The target is a surface-adhesin protein E-like domain-containing protein from Flavobacteriaceae, possibly just one domain of it.

Target sequence: MKYLIILFFAFYLNANSQTSDWKLLNENEEYKLFTRDHSDKAAWYKIEYKKIKVNETIFGNKQKIKKILILHKFDCENKMIGTLAEISYDENGDTIDSNDYGKYADLENVIPDSLGEMILFKFCN

Starting minibinder sequence: GVKITIEPLPPRDGKYRYSIRVEFEPGPPSKEEVIESDEPLTLAELVERGLIIAADFWKKLQSR

Modelled complex:
């Protein structure tokens, strides 16, 4: 009996920890932008489109994108940003496209007046 | 090397669907893409699309 109670409690804690809160950073007519913690030099970003965004693949099929998750890394001292991963989802919550860039996630200078500059400013300050 | 994993997915909206995963070794990097077709794709067609995805992703990695 004690064993089962402990297991349920541990399972409950793990499930809750995997649902970390997204914080709203910005919103405009096209999307909502959220962030979630990852590490001292990287954070997750979520773009939720208000209208389905349609992209076309190299094979000519249409991708109906509702949401994008991006894992960015930062160099605050040099004002640089890199992309570690990108995942696109449709309106049913299913993954359409997923990229893990690994060691090819090179840092690049942020572009003035860009979304990347705003993200870097908020992450580093 | 490169590893290509292909998984059929449930059809949706009258389309056949496939998940194609490309992994470069030692990994990362990796890419997964869902493709759709009006007709069922053969294994040979899916492998060909997997190789095209791999080449395109590699090109993007080299330009980063």
């Amino acid at each position: 009996m004690k064993y089962l109670i402990i297991l349920f409690f541990a399972f409950y804690l793990n499930a809750n920890s995997q649902t970390s809160d997204w914080k709203l950073l910005n919103e405009n007519e096209e999307y909502k932008l959220f962030t979630r913690d990852h590490s001292d030099k990287a954070a997750w970003y979520k773009i939720e489109y208000k209208k389905i965004k349609v992209n076309e693949t190299i094979f000519g099929n249409k991708q109906k994108i509702k949401k994008i998750l991006i894992l960015h890394k930062f160099d605050c001292e040099n004002k640089m940003i890199g992309t570690l991963a990108e995942i696109s989802y449709d309106e049913n919550g299913d993954t359409i496209d997923s990229n893990d860039y690994g060691k090819y996630a090179d840092l690049e200078n942020v572009i003035p007046d860009s979304l990347g500059e705003m993200i870097l400013f908020k992450f580093c300050n | 090397g490169v590893k290509i994993t292909i998984e059929p997915l449930p059809p949706r909206d009258g389309k056949y669907r496939y998940s194609i995963r490309v992994e470069f070794e030692p990994g990362p990097p990796s890419k997964e893409e869902v493709i759709e077709s009006d007709e069922p794709l053969t294994l040979a067609e899916l492998v060909e699309r997997g190789l095209i995805i791999a080449a395109d992703f590699w090109k993007k990695l080299q330009s980063r």

All structures and binding effects described here are computed predictions, not measurements.

## Trial 1: R49K

The starting binder is the template, the best design so far, to which changes are made. What does R49K do to it?

Predicted binding is about unchanged, so the template stays. Position 49, in the binder's helix, rests against target F59 as either arginine or lysine, probably because both offer a long aliphatic stem. Binder R12 also gains packing with target N92 and D94, without evident benefit.

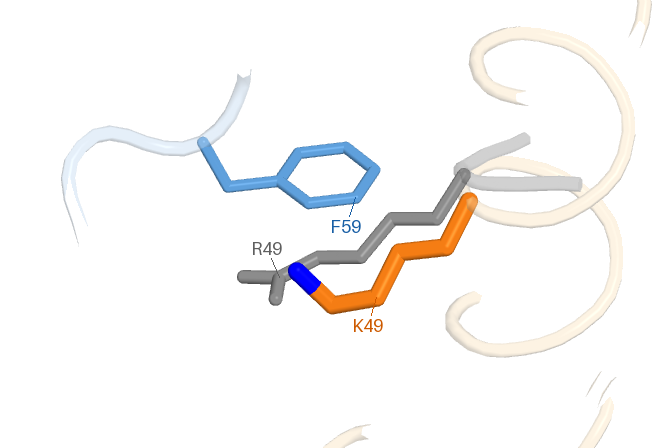
R49K beside target F59, with the old side chain in gray, the new one in orange and target residues in blue. Throughout, dashed lines are the polar contacts of just the one model drawn; the description keeps to bonds found in a majority of the models.

## Trial 2: K31Q/E32S/Q62L

How does K31Q/E32S/Q62L compare with the template?

It ranks far lower, with no reliable binding pose, and is dropped. In the template's third strand, K31 forms a salt bridge with target D97 and a hydrogen bond to target N99, while E32 pairs backbone to backbone with target S98. Binder Q62 only grazes target Y104. Losing the lysine's charge is a plausible cause, though the changes are not separated.

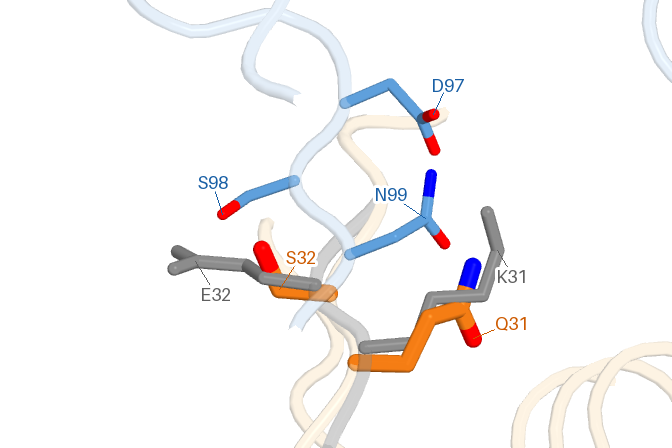
K31Q/E32S overlaid on the template's pose, with target D97, S98 and N99.

## Trial 3: E32L/D56E/L61D

What is the effect of E32L/D56E/L61D?

The predicted effect is negative, and the template is kept. Binder L32 retains the backbone bond to target S98. In the helix, E56 barely reaches target I58, on which D56 packed, and D61 loses the leucine's contact with target Y101 and Y104. The binder's loop prolines, P28 and P29, also lose some packing. A carboxylate probably suits the tyrosine patch poorly, but any of these changes could contribute.

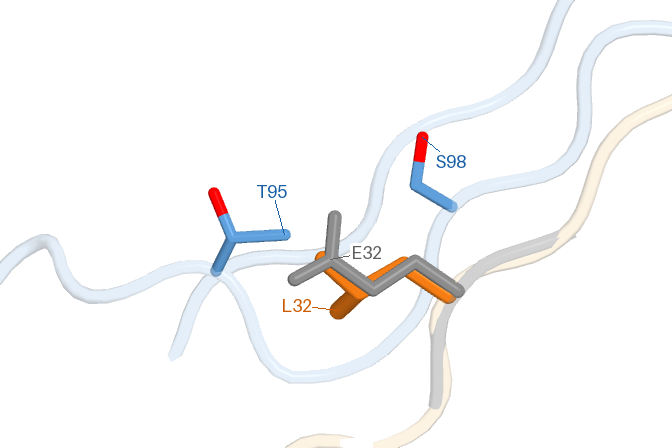
E32L with target T95 and S98.

## Trial 4: E32Q

Does E32Q alter predicted binding?

It ranks about level with the template and is not adopted. Binder Q32 keeps the backbone hydrogen bond to target S98, while P28 loses contact with target D100. Glutamine is close to glutamate in size, so the charge here seems to matter little.

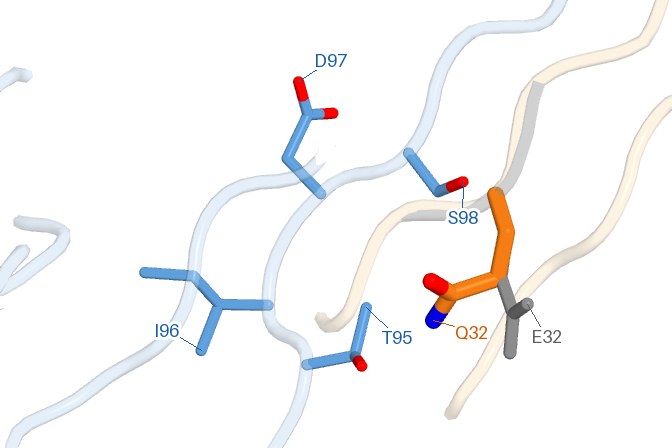
E32Q with target T95, I96, D97 and S98.

## Trial 5: R17A/P29H/E32D

Where does R17A/P29H/E32D rank?

It falls far below the template and is discarded. No dependable pose emerges, so only the old contacts offer clues. Binder R17, in the second strand, hardly touches target D94, but P29 lies against target Y101 and Y104. Histidine gives up proline's rigid ring, and aspartate, a poor strand former, may unsettle the pairing of position 32 with target S98.

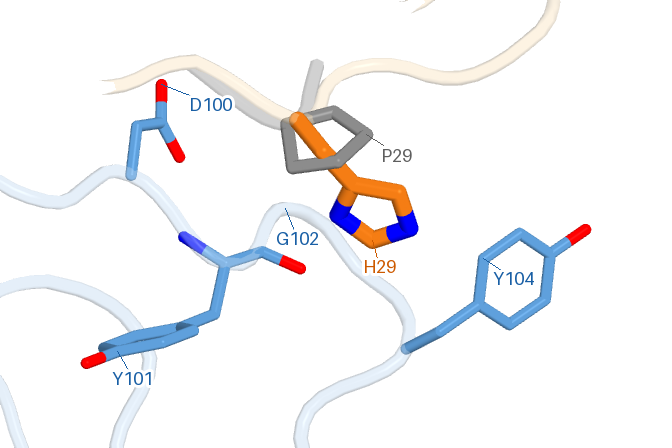
P29H with target D100, Y101, G102 and Y104.

## Trial 6: E32D/I52L/I53K

What follows from E32D/I52L/I53K?

Predicted binding is much weaker, and the template stands. Binder D32 still bonds to the backbone of target S98. In the helix, L52 keeps target F59 but loses target I58, and K53 only brushes F59, where isoleucine packed. Binder I35 loses that ring too. Erosion of this hydrophobic cluster is a likely explanation, although E32D, shared with trial 5, may also be costly.

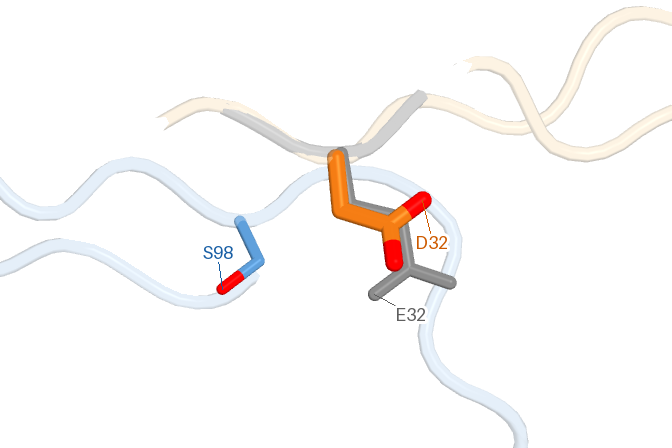
E32D beside target S98.

## Trial 7: P28L/F57Y/R64K

How does the binder respond to P28L/F57Y/R64K?

The changes are computed to be highly unfavorable, leaving no trustworthy pose, and none is kept. In the template, loop residue P28 sits on target D100 and G102, helix residue F57 on target N99 and Y101, and terminal R64 on Y101 as well. A looser loop or a poorly accommodated hydroxyl could be responsible, but the contacts cannot settle the cause.

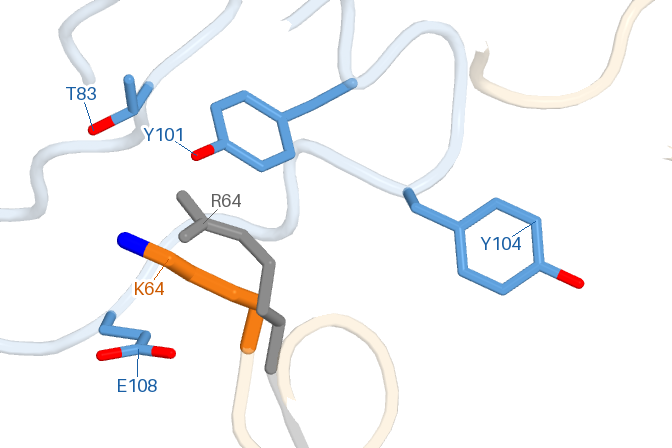
R64K with target T83, Y101, Y104 and E108.

## Trial 8: E32R/E33S/F57K

What happens with E32R/E33S/F57K?

Predicted binding is greatly reduced, with no convincing placement on the target, so the template remains. Binder E32 supplies strand pairing with target S98, and E33 lies near the like charge of target D97. Serine would remove that repulsion, but F57K replaces the ring against target N99 and Y101 with a flexible, charged chain. That loss, or arginine at 32, may outweigh any relief.

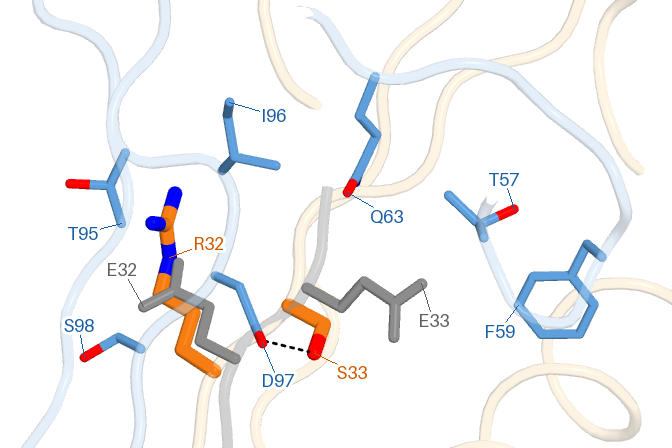
E32R/E33S with target residues including F59, I96, D97 and S98.

## Trial 9: P29I/S30H/I52T

How does P29I/S30H/I52T fare?

It ranks lower and is set aside. Binder H30 keeps serine's backbone bond to target D100 and adds packing there. However, I29 holds target Y104 without Y101, T52 holds target F59 without I58, and binder P28 comes away from target D100 and G102. The thinner packing probably costs more than histidine adds.

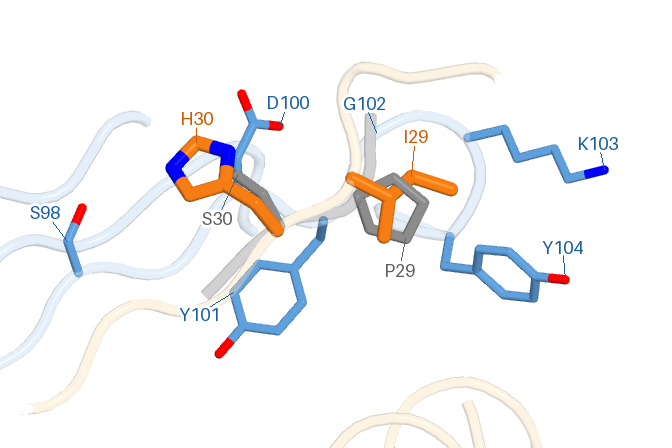
P29I/S30H with target residues including D100, Y101, G102 and Y104.

## Trial 10: K31F

What does K31F do on its own?

Its predicted effect is strongly negative, and lysine stays. No pose can be assigned with confidence. Phenylalanine can reproduce neither the lysine's salt bridge to target D97 nor its hydrogen bond to target N99. Together with trial 2, which also removes the charge, this suggests that binder K31 anchors the paired strand.

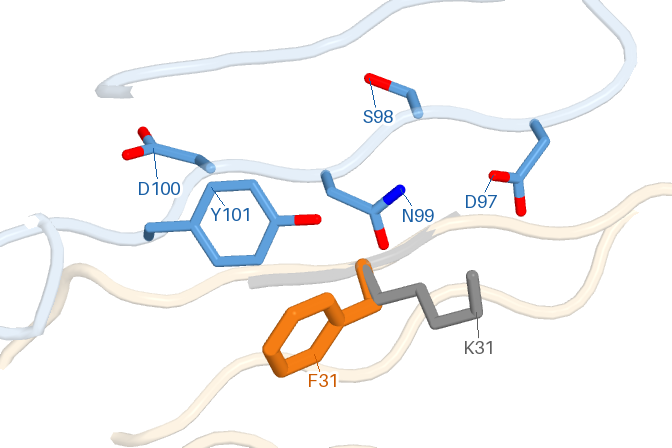
K31F overlaid on the template's pose, with target D97, S98, N99, D100 and Y101.

## Trial 11: I53Q

How does I53Q affect the ranking?

The variant ranks lower, so isoleucine is retained. Binder I53 packs from the helix onto target F59, whereas glutamine scarcely meets it. Lysine behaves similarly in trial 6, suggesting that this ring favors a nonpolar partner at 53.

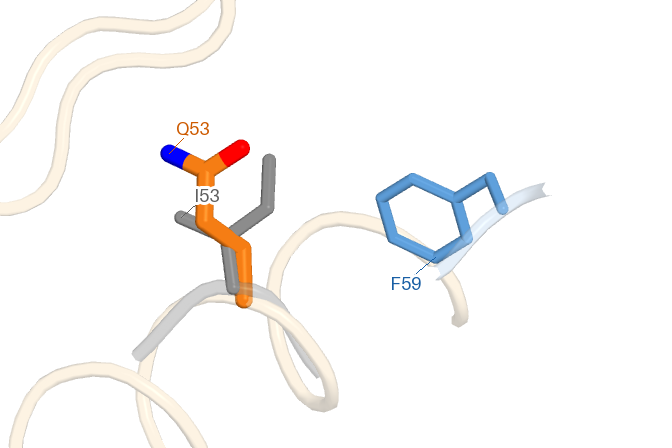
I53Q beside target F59.

## Trial 12: D56W

What comes of D56W?

Predicted binding is essentially unchanged, and the template is kept. Tryptophan in the binder's helix packs on target I58, as aspartate does, and binder K60 gains a hydrogen bond to target Y101. The contacts do not explain why the larger ring and new bond bring no clear gain.

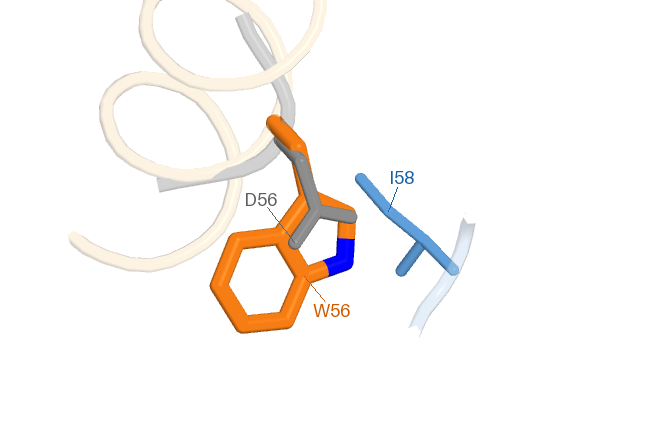
D56W beside target I58.

## Trial 13: E32M

What is the result of E32M?

Predicted binding is stronger, and this variant becomes the template. Binder M32 preserves the backbone bond to target S98 and adds side-chain packing on target T95 and S98. Its flexible, nonpolar chain probably settles across the target's strand. Removing charge seems insufficient, since glutamine makes no difference, and leucine shows no such packing in trial 3.

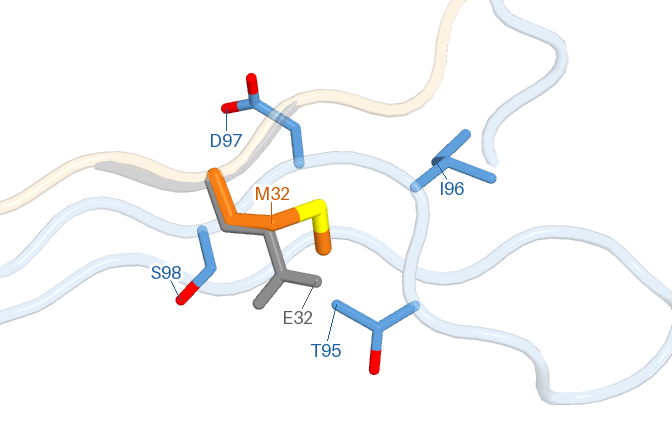
E32M with target T95, I96, D97 and S98.

## Trial 14: E33L/I35V/R49K

With M32 in place, what does E33L/I35V/R49K do?

Predicted binding is improved, and all three changes enter the template. Binder E33 sat near negatively charged target D97, whereas L33 packs on target T57, F59 and D97. Binder V35 and K49 maintain contact with F59, and M32 gains target I96, although I52 loses target I58. Trading repulsion for packing at 33 is the likeliest reason, especially as R49K is neutral in trial 1, but this trial does not isolate it.

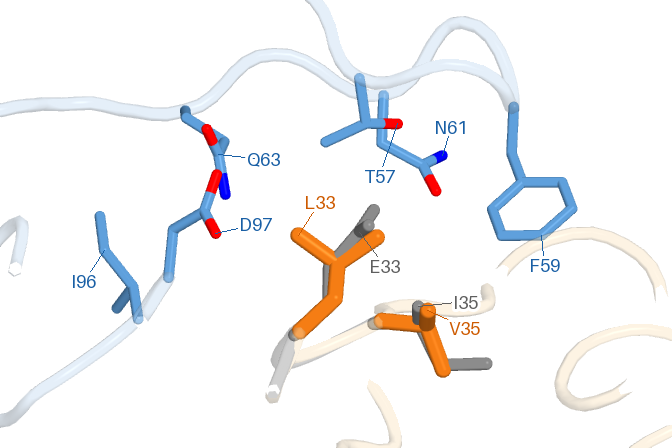
E33L/I35V with target residues including T57, F59, I96 and D97.

## Trial 15: E36N

Does E36N shift the ranking?

It ranks about the same and is not carried forward. Binder E36, in the third strand, only skims target N61, and asparagine is just as lightly engaged with target N61 and K62. The position appears too peripheral for this change to matter.

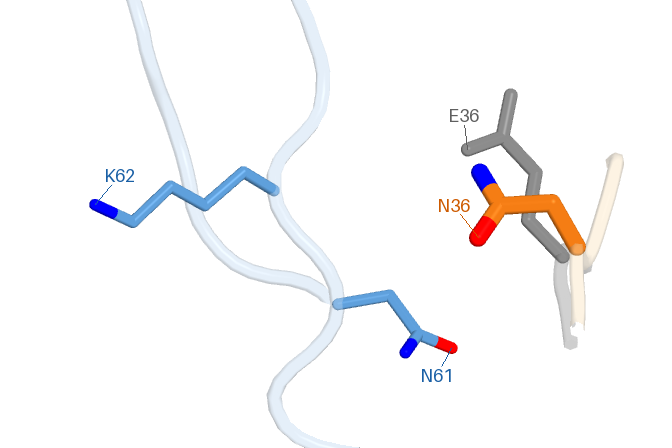
E36N with target N61 and K62.

## Trial 16: I53M/F57L/L61F

How does the binder do with I53M/F57L/L61F?

The combination is computed to be unfavorable, leaving the template as it is. Binder M53 still packs on target F59, but L57 loses target N99 and barely meets Y101, while F61 holds only target Y104. Binder P29 and W58 lose Y104, and M32 loses target I96. All the new side chains are hydrophobic, so shape is the probable issue.

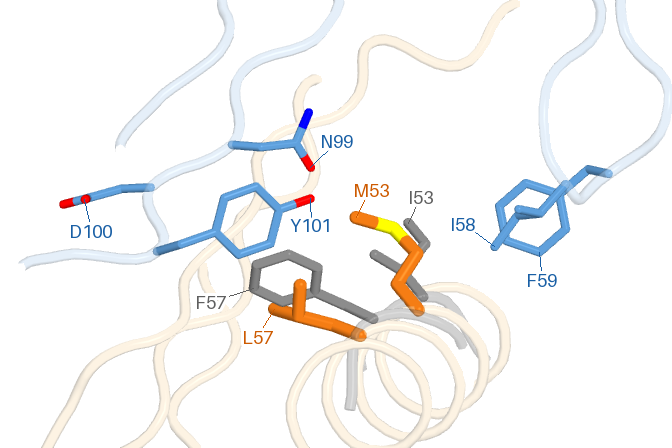
I53M/F57L with target I58, F59, N99, D100 and Y101.

## Trial 17: L33N

What is the effect of L33N?

Predicted binding is weaker, and leucine stays. Binder N33 hydrogen-bonds to target D97 and the backbone of target I96, and binder V34 gains a backbone bond to target Q63. Against that, the leucine's packing on target T57, F59 and D97 disappears, as does that of binder M32 on I96. Nonpolar contact seems worth more here than hydrogen bonds, which must compete with water.

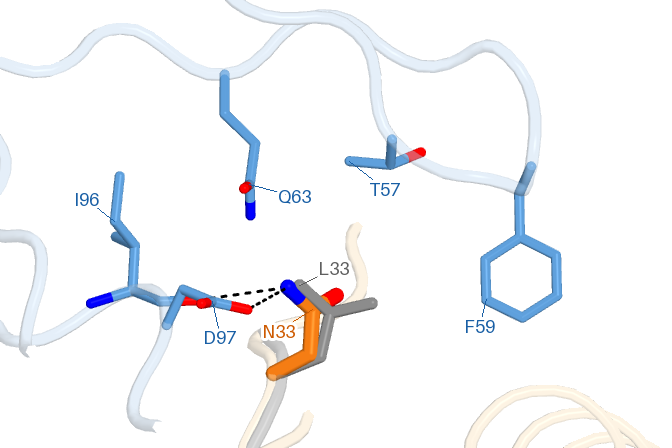
L33N with target T57, F59, Q63, I96 and D97.

## What this target wants

The best design overall carries E32M/E33L/I35V/R49K. It ranks far higher than the starting binder, and its interface is predicted with confidence.

Final sequence: GVKITIEPLPPRDGKYRYSIRVEFEPGPPSKMLVVESDEPLTLAELVEKGLIIAADFWKKLQSR

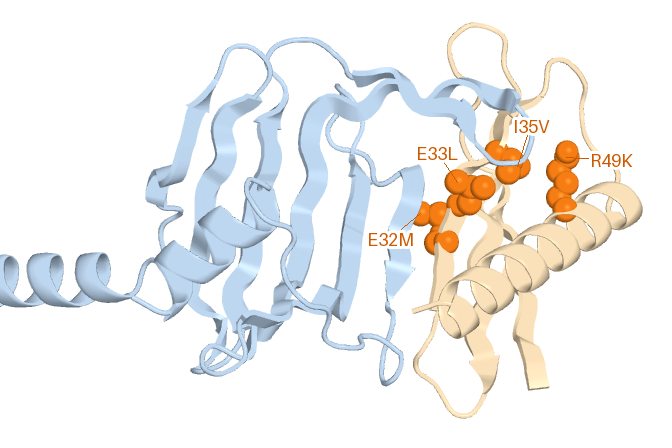
The final complex, with the target in pale blue, the binder in pale orange and side chains that differ from the start as orange spheres.

The predictions favor a binder strand whose residues 30, 32 and 34 pair with the backbone of target D100, S98 and I96. Along it, they favor lysine at 31 for target D97 and N99, methionine at 32 across target T95, I96 and S98, and leucine at 33 against target T57 and F59. Binder R12 forms salt bridges with target D90 and D94, though it is never changed.

Packing flanks this strand. Target F59 is covered by binder L33, V35, K49, I52 and I53, with nonpolar side chains preferred at 33 and 53. Target Y101 and Y104 are met by binder P29, F57, W58, L61 and R64, with P28 alongside. The predictions favor keeping these shapes, although that evidence comes from combined changes. Binder positions 36, 49 and 56 show some tolerance.

The clearest things to avoid, according to the predictions, are giving up the lysine at 31 and placing polar side chains at 33 or 53. Aspartate at 32 and charged residues at 57 or 61 are also suspect, having appeared only in lower-ranking combinations.